A binder for this site on the ribonuclease VapC has to satisfy two kinds of chemistry at once. The mostly helical surface places hydrophobic side chains, which favor burial, beside lysines and a glutamate, which need water or polar partners.

The target sequence was: MIGLDTNVLVRYIMQDEAKQAAKATKLIEGLTAQEPGFITLVSVVELVWVLSSSYDLAREQVVQALDVILRSKQLVVDQAEHVVRALRAYGAGSADFADCLIERTAVAAGCTKTMTFDVGASKTAGMTLIQ

The starting antibody Fv was: VH: EVQLQQSGTVLARPGASVKMSCEASGYIFQLSINHWVKQRPGQGLEWIGAINLYTGKPSYIQKFKGKAKLTAVTSTTSVYMELSSLTNEDSAVYYCTLSQLLTTREYWGQGTLVTVSA VL: EIVLTQSPVTLSVTPGDSVSLSCRASRDGDNYLHWFQQTSHESPRLLIKYASRLLSGIPSRFSGSGSGTDFTLSINSVETEDFGMYFCQQALEETSTFGGGTKLEIK

Predicted complex (target, then binder):
């Protein structure tokens, strides 16, 4: 099992740098369920940020890309069940993906609530606003 | 399963232009690259160009710059190739192909026959 | 752009023979070379990616080797359905090219 850095995933998904995209594609196509690639939680957050902020992809496009990754048998996503839930909240609302994932991972750790100053996160990411 | 359906046979005169289509069906992700390949009767394959379906950005091999024009609507599963200033050398079958994210398969259309005659 | 030269242009064999088809690149393309088969008037079929990775569903009598500029497609014990055209393709650069093809025909 090998780790995949965010930039490998970006090149693969966006195909915007021909040589690096070809190399990322060859690497990822060589992965199997027996020898998968691993995507850390930090890289998931960074990937969503890069796709949405640097490439101006719509939420729907970001969700589609992450859905394909999460369904792939050759890729293992850290805490995939919580990433899936965070992705659903991200796609259905206006909160940043990171906020959705912070909330989901806090619940997984046994937190009864996640406090925030961010009004948007309290409305659509499941957090509790500090008054 | 992805399937590529190309538009029908074209009979054209020299100097005209032709626009052909390639429509994908089945499960389609916008995260795809669409490629175009020319094959003259009894001859080999020539790569023409590709278009990134996320960005709409085309690329062409030098021979086909100014000859071929690739377009797509970013929200659709349809891609178009226009060939301009047709000559007898443009008489060929034109294939479109598609690669999807996280697959090793290439999907090929059935080809569009273009015949250029006076 | 990388020019691919395939040899021989035509190879006449009988079923059961083993053959090797050559593809040479004008400059180093690493192992980003793919092999296609085209039998009759159908669309080409991808056999091998990255010089040596045989695709699922392709018979094990097909194999590929090479890197850099010299590549080989091998068919161990040719079968009647193998007759047709074989093309190499390079795919490392923003643009791609095909070789001129090798015709595998019955002797």
């Amino acid at each position: 099992m090998i780790g995949l850095d965010t930039n490998v995933l970006v090149r693969y998904i966006m195909q915007d740098e021909a040589k690096q995209a070809a190399k990322a594609t060859k690497l990822i196509e060589g992965l199997t369920a027996q020898e998968p690639g691993f995507i850390t939680l930090v890289s998931v957050v960074e990937l969503v940020w890069v796709l949405s902020s640097s490439y101006d992809l719509a939420r729907e496009q970001v969700v589609q890309a992450l859905d394909v990754i999460l369904r792939s048998k050759q890729l293992v996503v850290d805490q995939a069940e919580h990433v899936v839930r965070a992705l659903r909240a991200y796609g259905a609302g206006s909160a940043d993906f990171a906020d959705c994932l912070i909330e989901r991972t806090a619940v997984a750790a046994g937190c009864t609530k996640t406090m925030t100053f961010d009004v948007g996160a309290s409305k659509t990411a499941g957090m509790t606003l500090i008054q | 399963e992805v399937q590529l359906q190309q538009s029908g046979t074209v009979l054209a005169r020299p100097g005209a232009s032709v626009k052909m289509s390639c429509e994908a069906s089945g499960y389609i992700f916008q995260l795809s690259i669409n490629h175009w390949v020319k094959q003259r009767p009894g001859q080999g394959l020539e790569w023409i160009g590709a278009i990134n379906l996320y960005t709409g950005k085309p690329s062409y091999i030098q021979k086909f710059k100014g000859k071929a024009k690739l377009t797509a609507v970013t929200s659709t599963t349809s891609v178009y190739m226009e060939l301009s200033s047709l000559t007898n050398e443009d008489s060929a079958v034109y294939y479109c192909t598609l690669s999807q994210l996280l697959t090793t398969r290439e999907y090929w259309g059935q080809g569009t026959l273009v015949t250029v005659s006076a | 752009e990388i020019v691919l030269t395939q040899s021989p242009v035509t190879l006449s064999v009988t079923p059961g023979d083993s053959v090797s088809l050559s593809c040479r690149a004008s400059r180093d393309g690493d192992n980003y070379l793919h092999w296609f088969q085209q039998t009759s008037h159908e669309s080409p079929r991808l056999l091998i990616k990255y010089a040596s990775r045989l695709l699922s569903g392709i018979p094990s009598r097909f194999s590929g080797s090479g890197s850099g500029t010299d590549f080989t497609l091998s068919i161990n014990s040719v079968e009647t359905e193998d007759f047709g055209m074989y093309f190499c393709q390079q795919a490392l650069e923003e643009t791609s090219t095909f070789g001129g093809g090798t015709k595998l025909e019955i002797k």

All structures here were computed, and every verdict on binding is a prediction drawn from a modeled interface, not a measurement. Numbering is sequential along each chain, and antibody residues are marked heavy or light.

At the start, the heavy chain covered the hydrophobic side, with heavy Y54 against target M14 and L57, and heavy L101 and L102 against target Y12 and V68. The light chain faced target K19, K23, K26 and E29. This design was the first lead.

With light Y32→K and L92→F, the first variant likely ranked far below the current lead as a binder. Light Y32 had rested on target A22, K23 and K26, and light L92 on target K19. The variant could not be placed reliably, so its contacts are unknown, although a lysine among lysines may have been repelled.

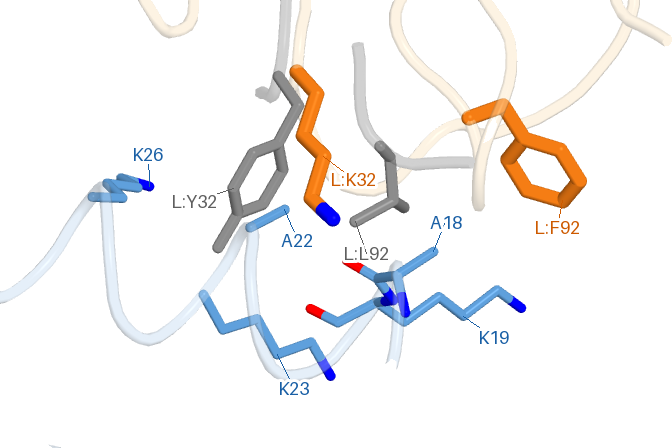
Light Y32→K and L92→F are overlaid on the earlier pose near target K19, K23 and K26, with old side chains gray, new ones orange and target residues blue. Throughout, dashed lines are the polar contacts of just the one model drawn; a bond that most other predictions lack is treated as absent in the text.

Round two paired heavy Y54→N with light L92→S, and the predicted verdict was an impaired binder. In CDR-H2, heavy Y54 had lain against target M14, L57 and Q61 and hydrogen-bonded to the Q61 backbone. Asparagine kept only M14, while light S92 merely grazed target K19 and A22. Lost packing at either position could explain the decline.

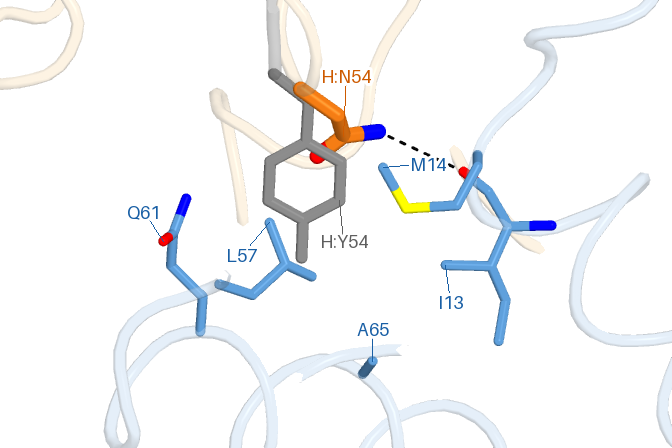
Heavy Y54→N is shown with target M14, L57 and Q61.

The variant carrying light Y32→N, Y50→F and L92→P was predicted to underperform the current lead. Light F50 still leaned on target K26 but lacked the hydroxyl that had bonded to target E29, and light N32 and P92 scarcely reached the surface. A new salt bridge from light D30 to target K26 apparently did not compensate.

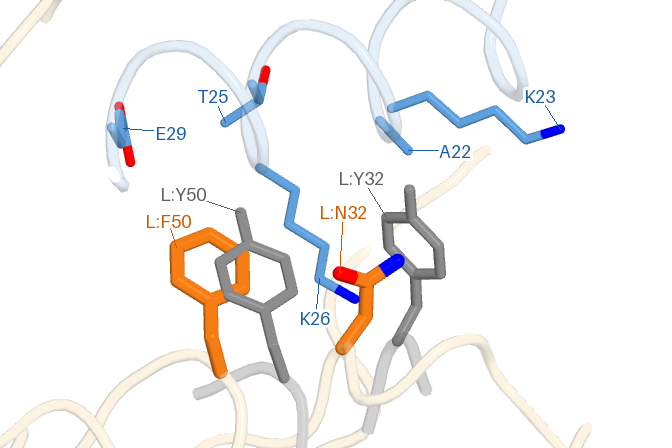
Light Y50→F and Y32→N are shown with target A22, K23, K26 and E29.

Predicted binding with heavy L101→R and light R53→I roughly held. Heavy R101 stayed on target Y12 and traded contact with target V68 for a salt bridge to E29. Light I53 let go of target K26, and light Y50 lost its hydrogen bond to target E29. Gains and losses may have canceled, and neither mutation was kept.

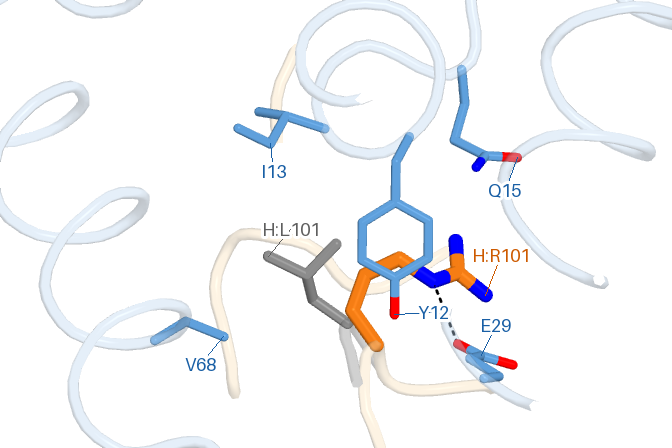
Heavy L101→R is shown with target Y12, E29 and V68.

With heavy T104→H, modeled affinity stayed about where it was. Histidine preserved the contact with target E29 and added a hydrogen bond to its backbone. Such bonds often gain little because they replace bonds to water. The lead retained threonine.

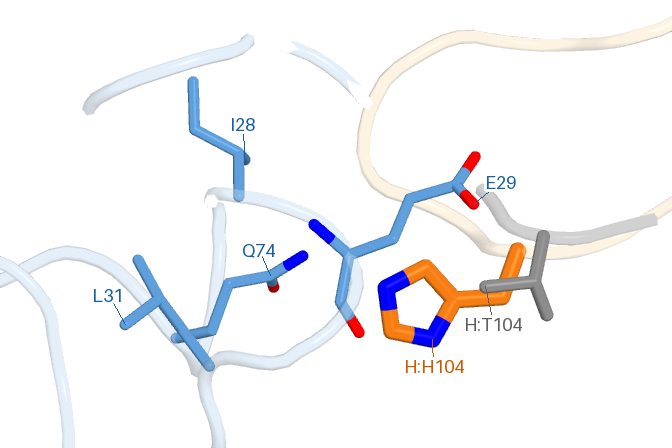
Heavy T104→H is shown with target I28, E29 and Q74.

The prediction for heavy L102→Q was essentially unaltered binding. This CDR-H3 leucine had nestled among target Y12, V68, I69, Q74 and L75, its backbone hydrogen-bonded to Y12. Glutamine kept only V68, while heavy L101 picked up target Q15. The contacts do not explain why so much loss cost so little. Leucine stayed in the lead.

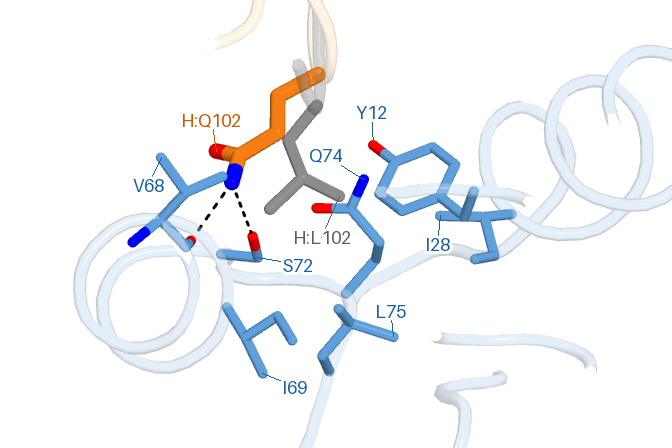
Heavy L102→Q is shown with target Y12, V68, I69 and L75.

With light Y50→N and E93→W, the antibody likely fell far below the current lead as a binder. Light W93 spread over target A18, K19 and A22, where glutamate had made little contact. Light N50, however, lost the bond to target E29 and most contact with K26. The added surface apparently could not replace what the tyrosine had supplied, though the tryptophan may have carried its own cost.

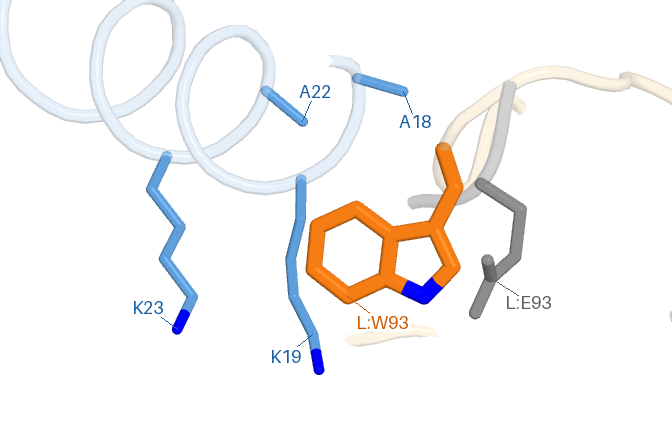
Light E93→W is shown with target A18, K19 and A22.

Round eight introduced heavy Q30→A, and the predicted verdict was an improved binder. The CDR-H1 glutamine had only brushed target Q64, whereas alanine sat against it. Elsewhere, the heavy Y54 backbone bonded to target Q61, heavy L101 reached target Q15, and heavy L102 reached target S72. Removing a long, flexible side chain may have let the heavy chain settle closer. This variant became the current lead.

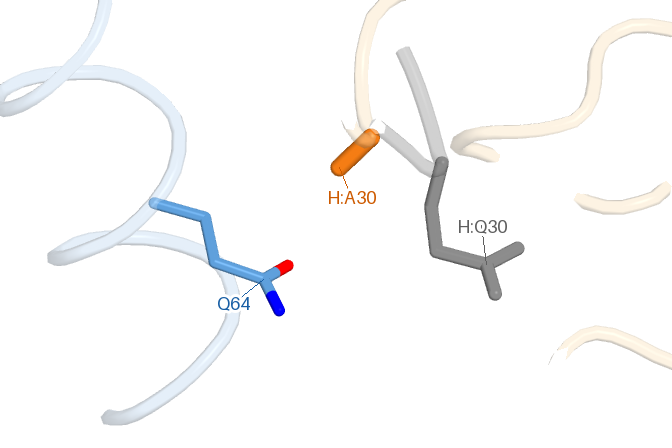
Heavy Q30→A is shown with target Q64.

Carrying heavy Y54→W, heavy T103→Y and light E94→Y, the next variant was expected to underperform the current lead by a wide margin. Heavy W54 added target A65 but lost the side-chain bond to Q61. Light Y94 met target A18, heavy Y103 remained peripheral, and heavy L102 slipped off target S72 and Q74. The extra bulk may have disturbed the fit, but no single mutation can be blamed.

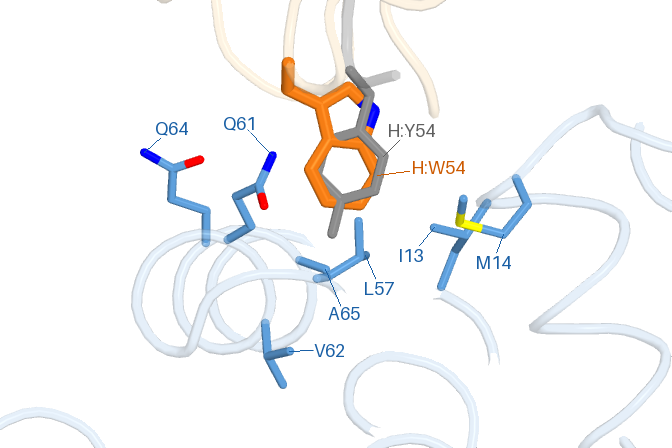
Heavy Y54→W is shown with target I13, M14, L57, Q61 and A65.

Computed binding with heavy Y54→H alone worsened sharply. Tyrosine had covered target I13, M14, L57 and Q61, but histidine touched only M14 and made no hydrogen bonds to Q61. A smaller, more polar ring seemed poorly suited to this largely hydrophobic patch.

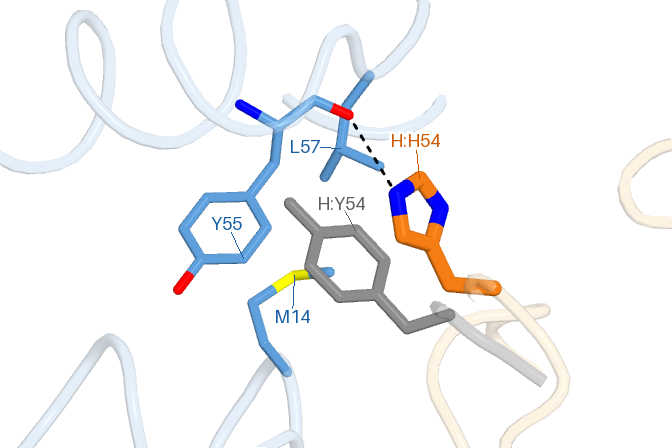
Heavy Y54→H is shown with target M14, Y55 and L57, the old binder overlaid on the new pose.

With heavy Y54→F and light Y32→F, predicted affinity rose. Both rings kept their partners: target I13, M14, L57 and Q61 for heavy F54, and target A22, K23 and K26 for light F32. The hydrogen bonds to target Q61 disappeared, which suggests that ring packing mattered more than the hydroxyls. Even lysine offers a ring a hydrocarbon stem to lie on. Both mutations entered the lead, their separate contributions unknown.

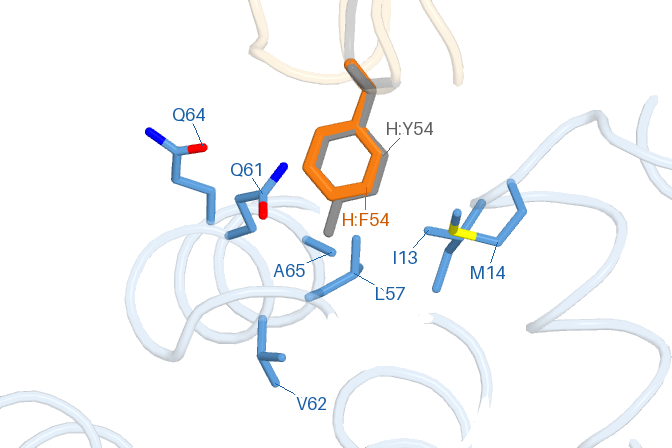
Heavy Y54→F is shown with target I13, M14, L57 and Q61.

The prediction for heavy L31→I, T55→Y and T103→H was impaired binding. Heavy I31 retained target A65 and V68, and heavy H103, like threonine, hardly met target E29. Heavy Y55 turned a glancing contact with target M14 into packing against target M14, Y55 and L57. These contacts offer no clear reason for the decline.

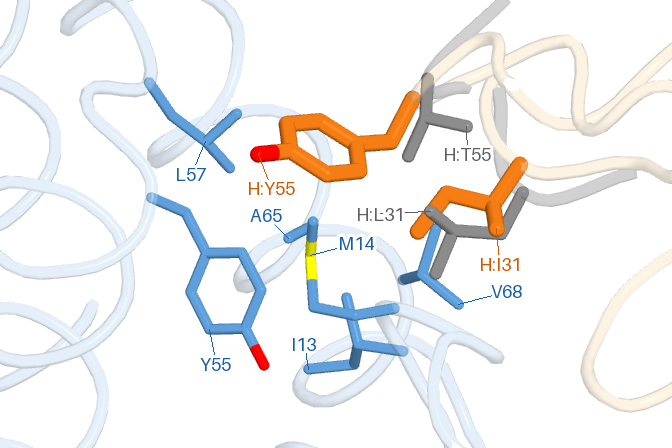
Heavy L31→I and T55→Y are shown with target M14, L57, A65 and V68.

With light N31→S and Y50→R, the binder likely ranked far below the current lead. Light S31 lost the hydrogen bond to target K26, and light R50 bonded to the backbone of target E29 but no longer covered K26. The pose shifted, separating heavy I33 from target Q15 and breaking the bond from heavy N52 to target M14. The light chain's hold around target K26 may therefore have helped position the whole antibody.

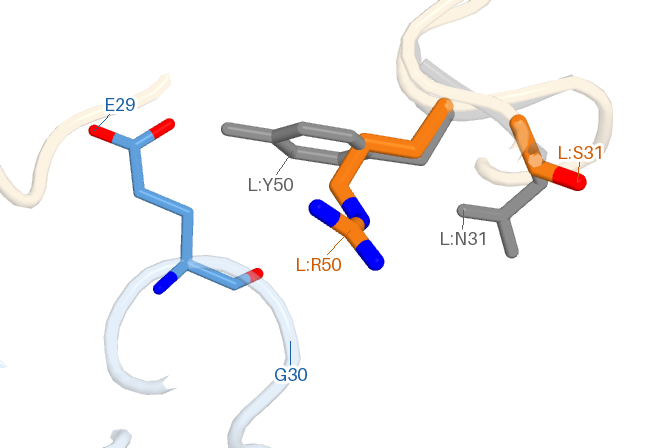
Light Y50→R and N31→S are shown with target E29 and G30, the old binder overlaid on the new pose.

Round fourteen combined heavy I33→N, T55→I and T103→I, and the computed verdict was a weaker binder. Heavy I33 had pressed against target Q15, which asparagine only skimmed, and heavy A30 lost target Q64. Neither new isoleucine gained real contact, so the added hydrophobic surface probably bought little.

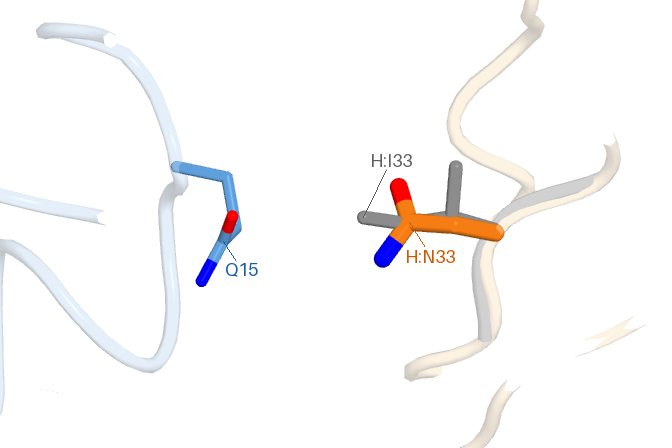
Heavy I33→N is shown with target Q15.

The variant carrying heavy F29→N, L101→A and L102→F was predicted to outperform the current lead. Heavy L102 had been touching target Y12, V68 and S72. Phenylalanine kept these, extended to target I28, I69, Q74 and L75, and added a hydrogen bond from its backbone to Q74. Heavy A101 held target Y12 but released Q15, and heavy N29 met target V68, where its predecessor had made no lasting contact. Alanine may have made room for the neighboring ring, though no mutation was tested alone. All three were carried forward.

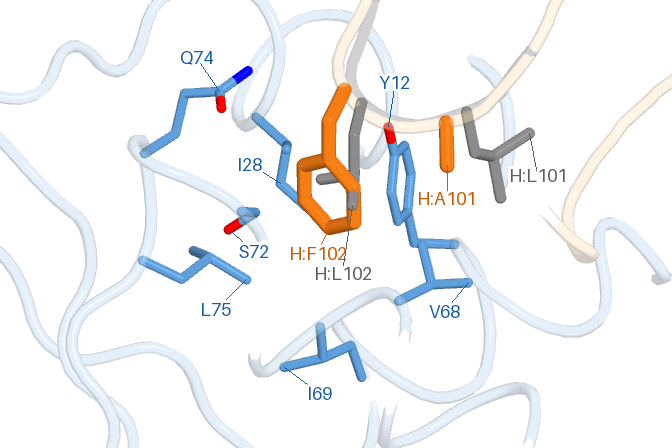
Heavy L102→F and L101→A are shown with target Y12, I28, V68, I69 and L75.

Modeled binding with heavy A101→V worsened greatly. Valine touched target Y12 just as alanine had, while light R53 drew away from target K26, losing both packing and a like-charge encounter. These changes hardly explain so large a drop. Since leucine and arginine had been tolerated here earlier, valine's branching close to the backbone, or crowding beside the new heavy F102, may have been responsible.

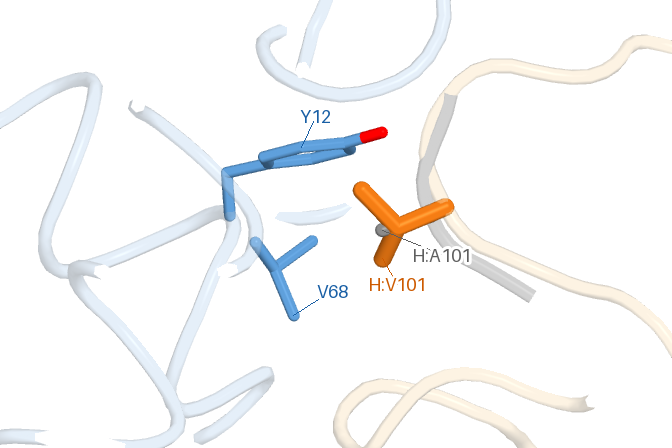
Heavy A101→V is shown with target Y12 and V68.

With heavy T104→I and light Y50→K, expected affinity fell. Light K50 formed a salt bridge with target E29 and bonded to its backbone but gave up the ring's packing on K26, while heavy I104 lost target E29. The pose shifted, and heavy L31, I33 and N52 lost contacts with target A65, Q15 and M14, respectively. Pairing charges apparently did not repay the disruption.

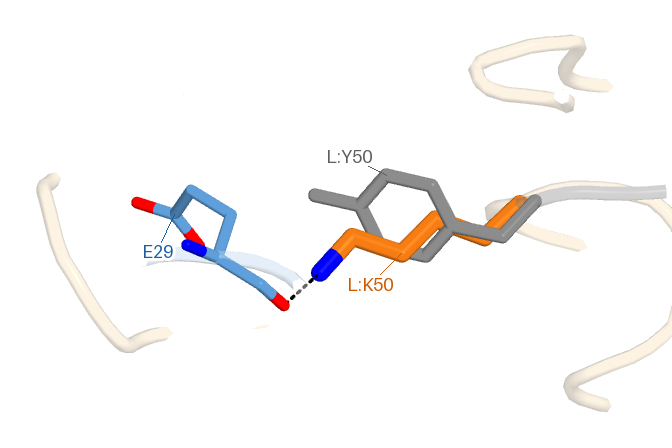
Light Y50→K is shown with target E29, the old binder overlaid on the new pose.

The best design came from round fifteen and was predicted to bind far better than the start. It carried heavy F29→N, Q30→A, Y54→F, L101→A and L102→F, together with light Y32→F.

Its sequence was: VH: EVQLQQSGTVLARPGASVKMSCEASGYINALSINHWVKQRPGQGLEWIGAINLFTGKPSYIQKFKGKAKLTAVTSTTSVYMELSSLTNEDSAVYYCTLSQAFTTREYWGQGTLVTVSA VL: EIVLTQSPVTLSVTPGDSVSLSCRASRDGDNFLHWFQQTSHESPRLLIKYASRLLSGIPSRFSGSGSGTDFTLSINSVETEDFGMYFCQQALEETSTFGGGTKLEIK

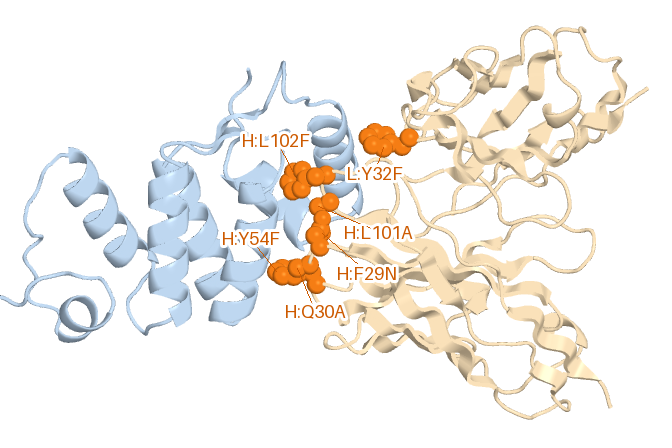
The final complex is shown with the target pale blue, the binder pale orange, and side chains that differ from the start as orange spheres.

For this target, the predictions favored nonpolar rings at the main heavy-chain contacts: heavy F54 against target I13, M14 and L57, and heavy F102 among target Y12, I28, V68, I69 and L75. They favored alanine at heavy 30 and, beside heavy F102, at heavy 101, with heavy I33 and N52 retained against target Q15 and M14. On the charged side, they favored light F32 lying along the lysines and light Y50 both covering target K26 and hydrogen-bonding to E29, supported by light N31 and K49.

The predictions argued against smaller polar residues at heavy 54 and valine at heavy 101. Variants that removed the ring at light 32 or replaced light Y50 also fared worse, though each carried other mutations. Bulky additions at the rim and new salt bridges never came with a predicted gain, so the safer choice was to preserve close packing across both chains.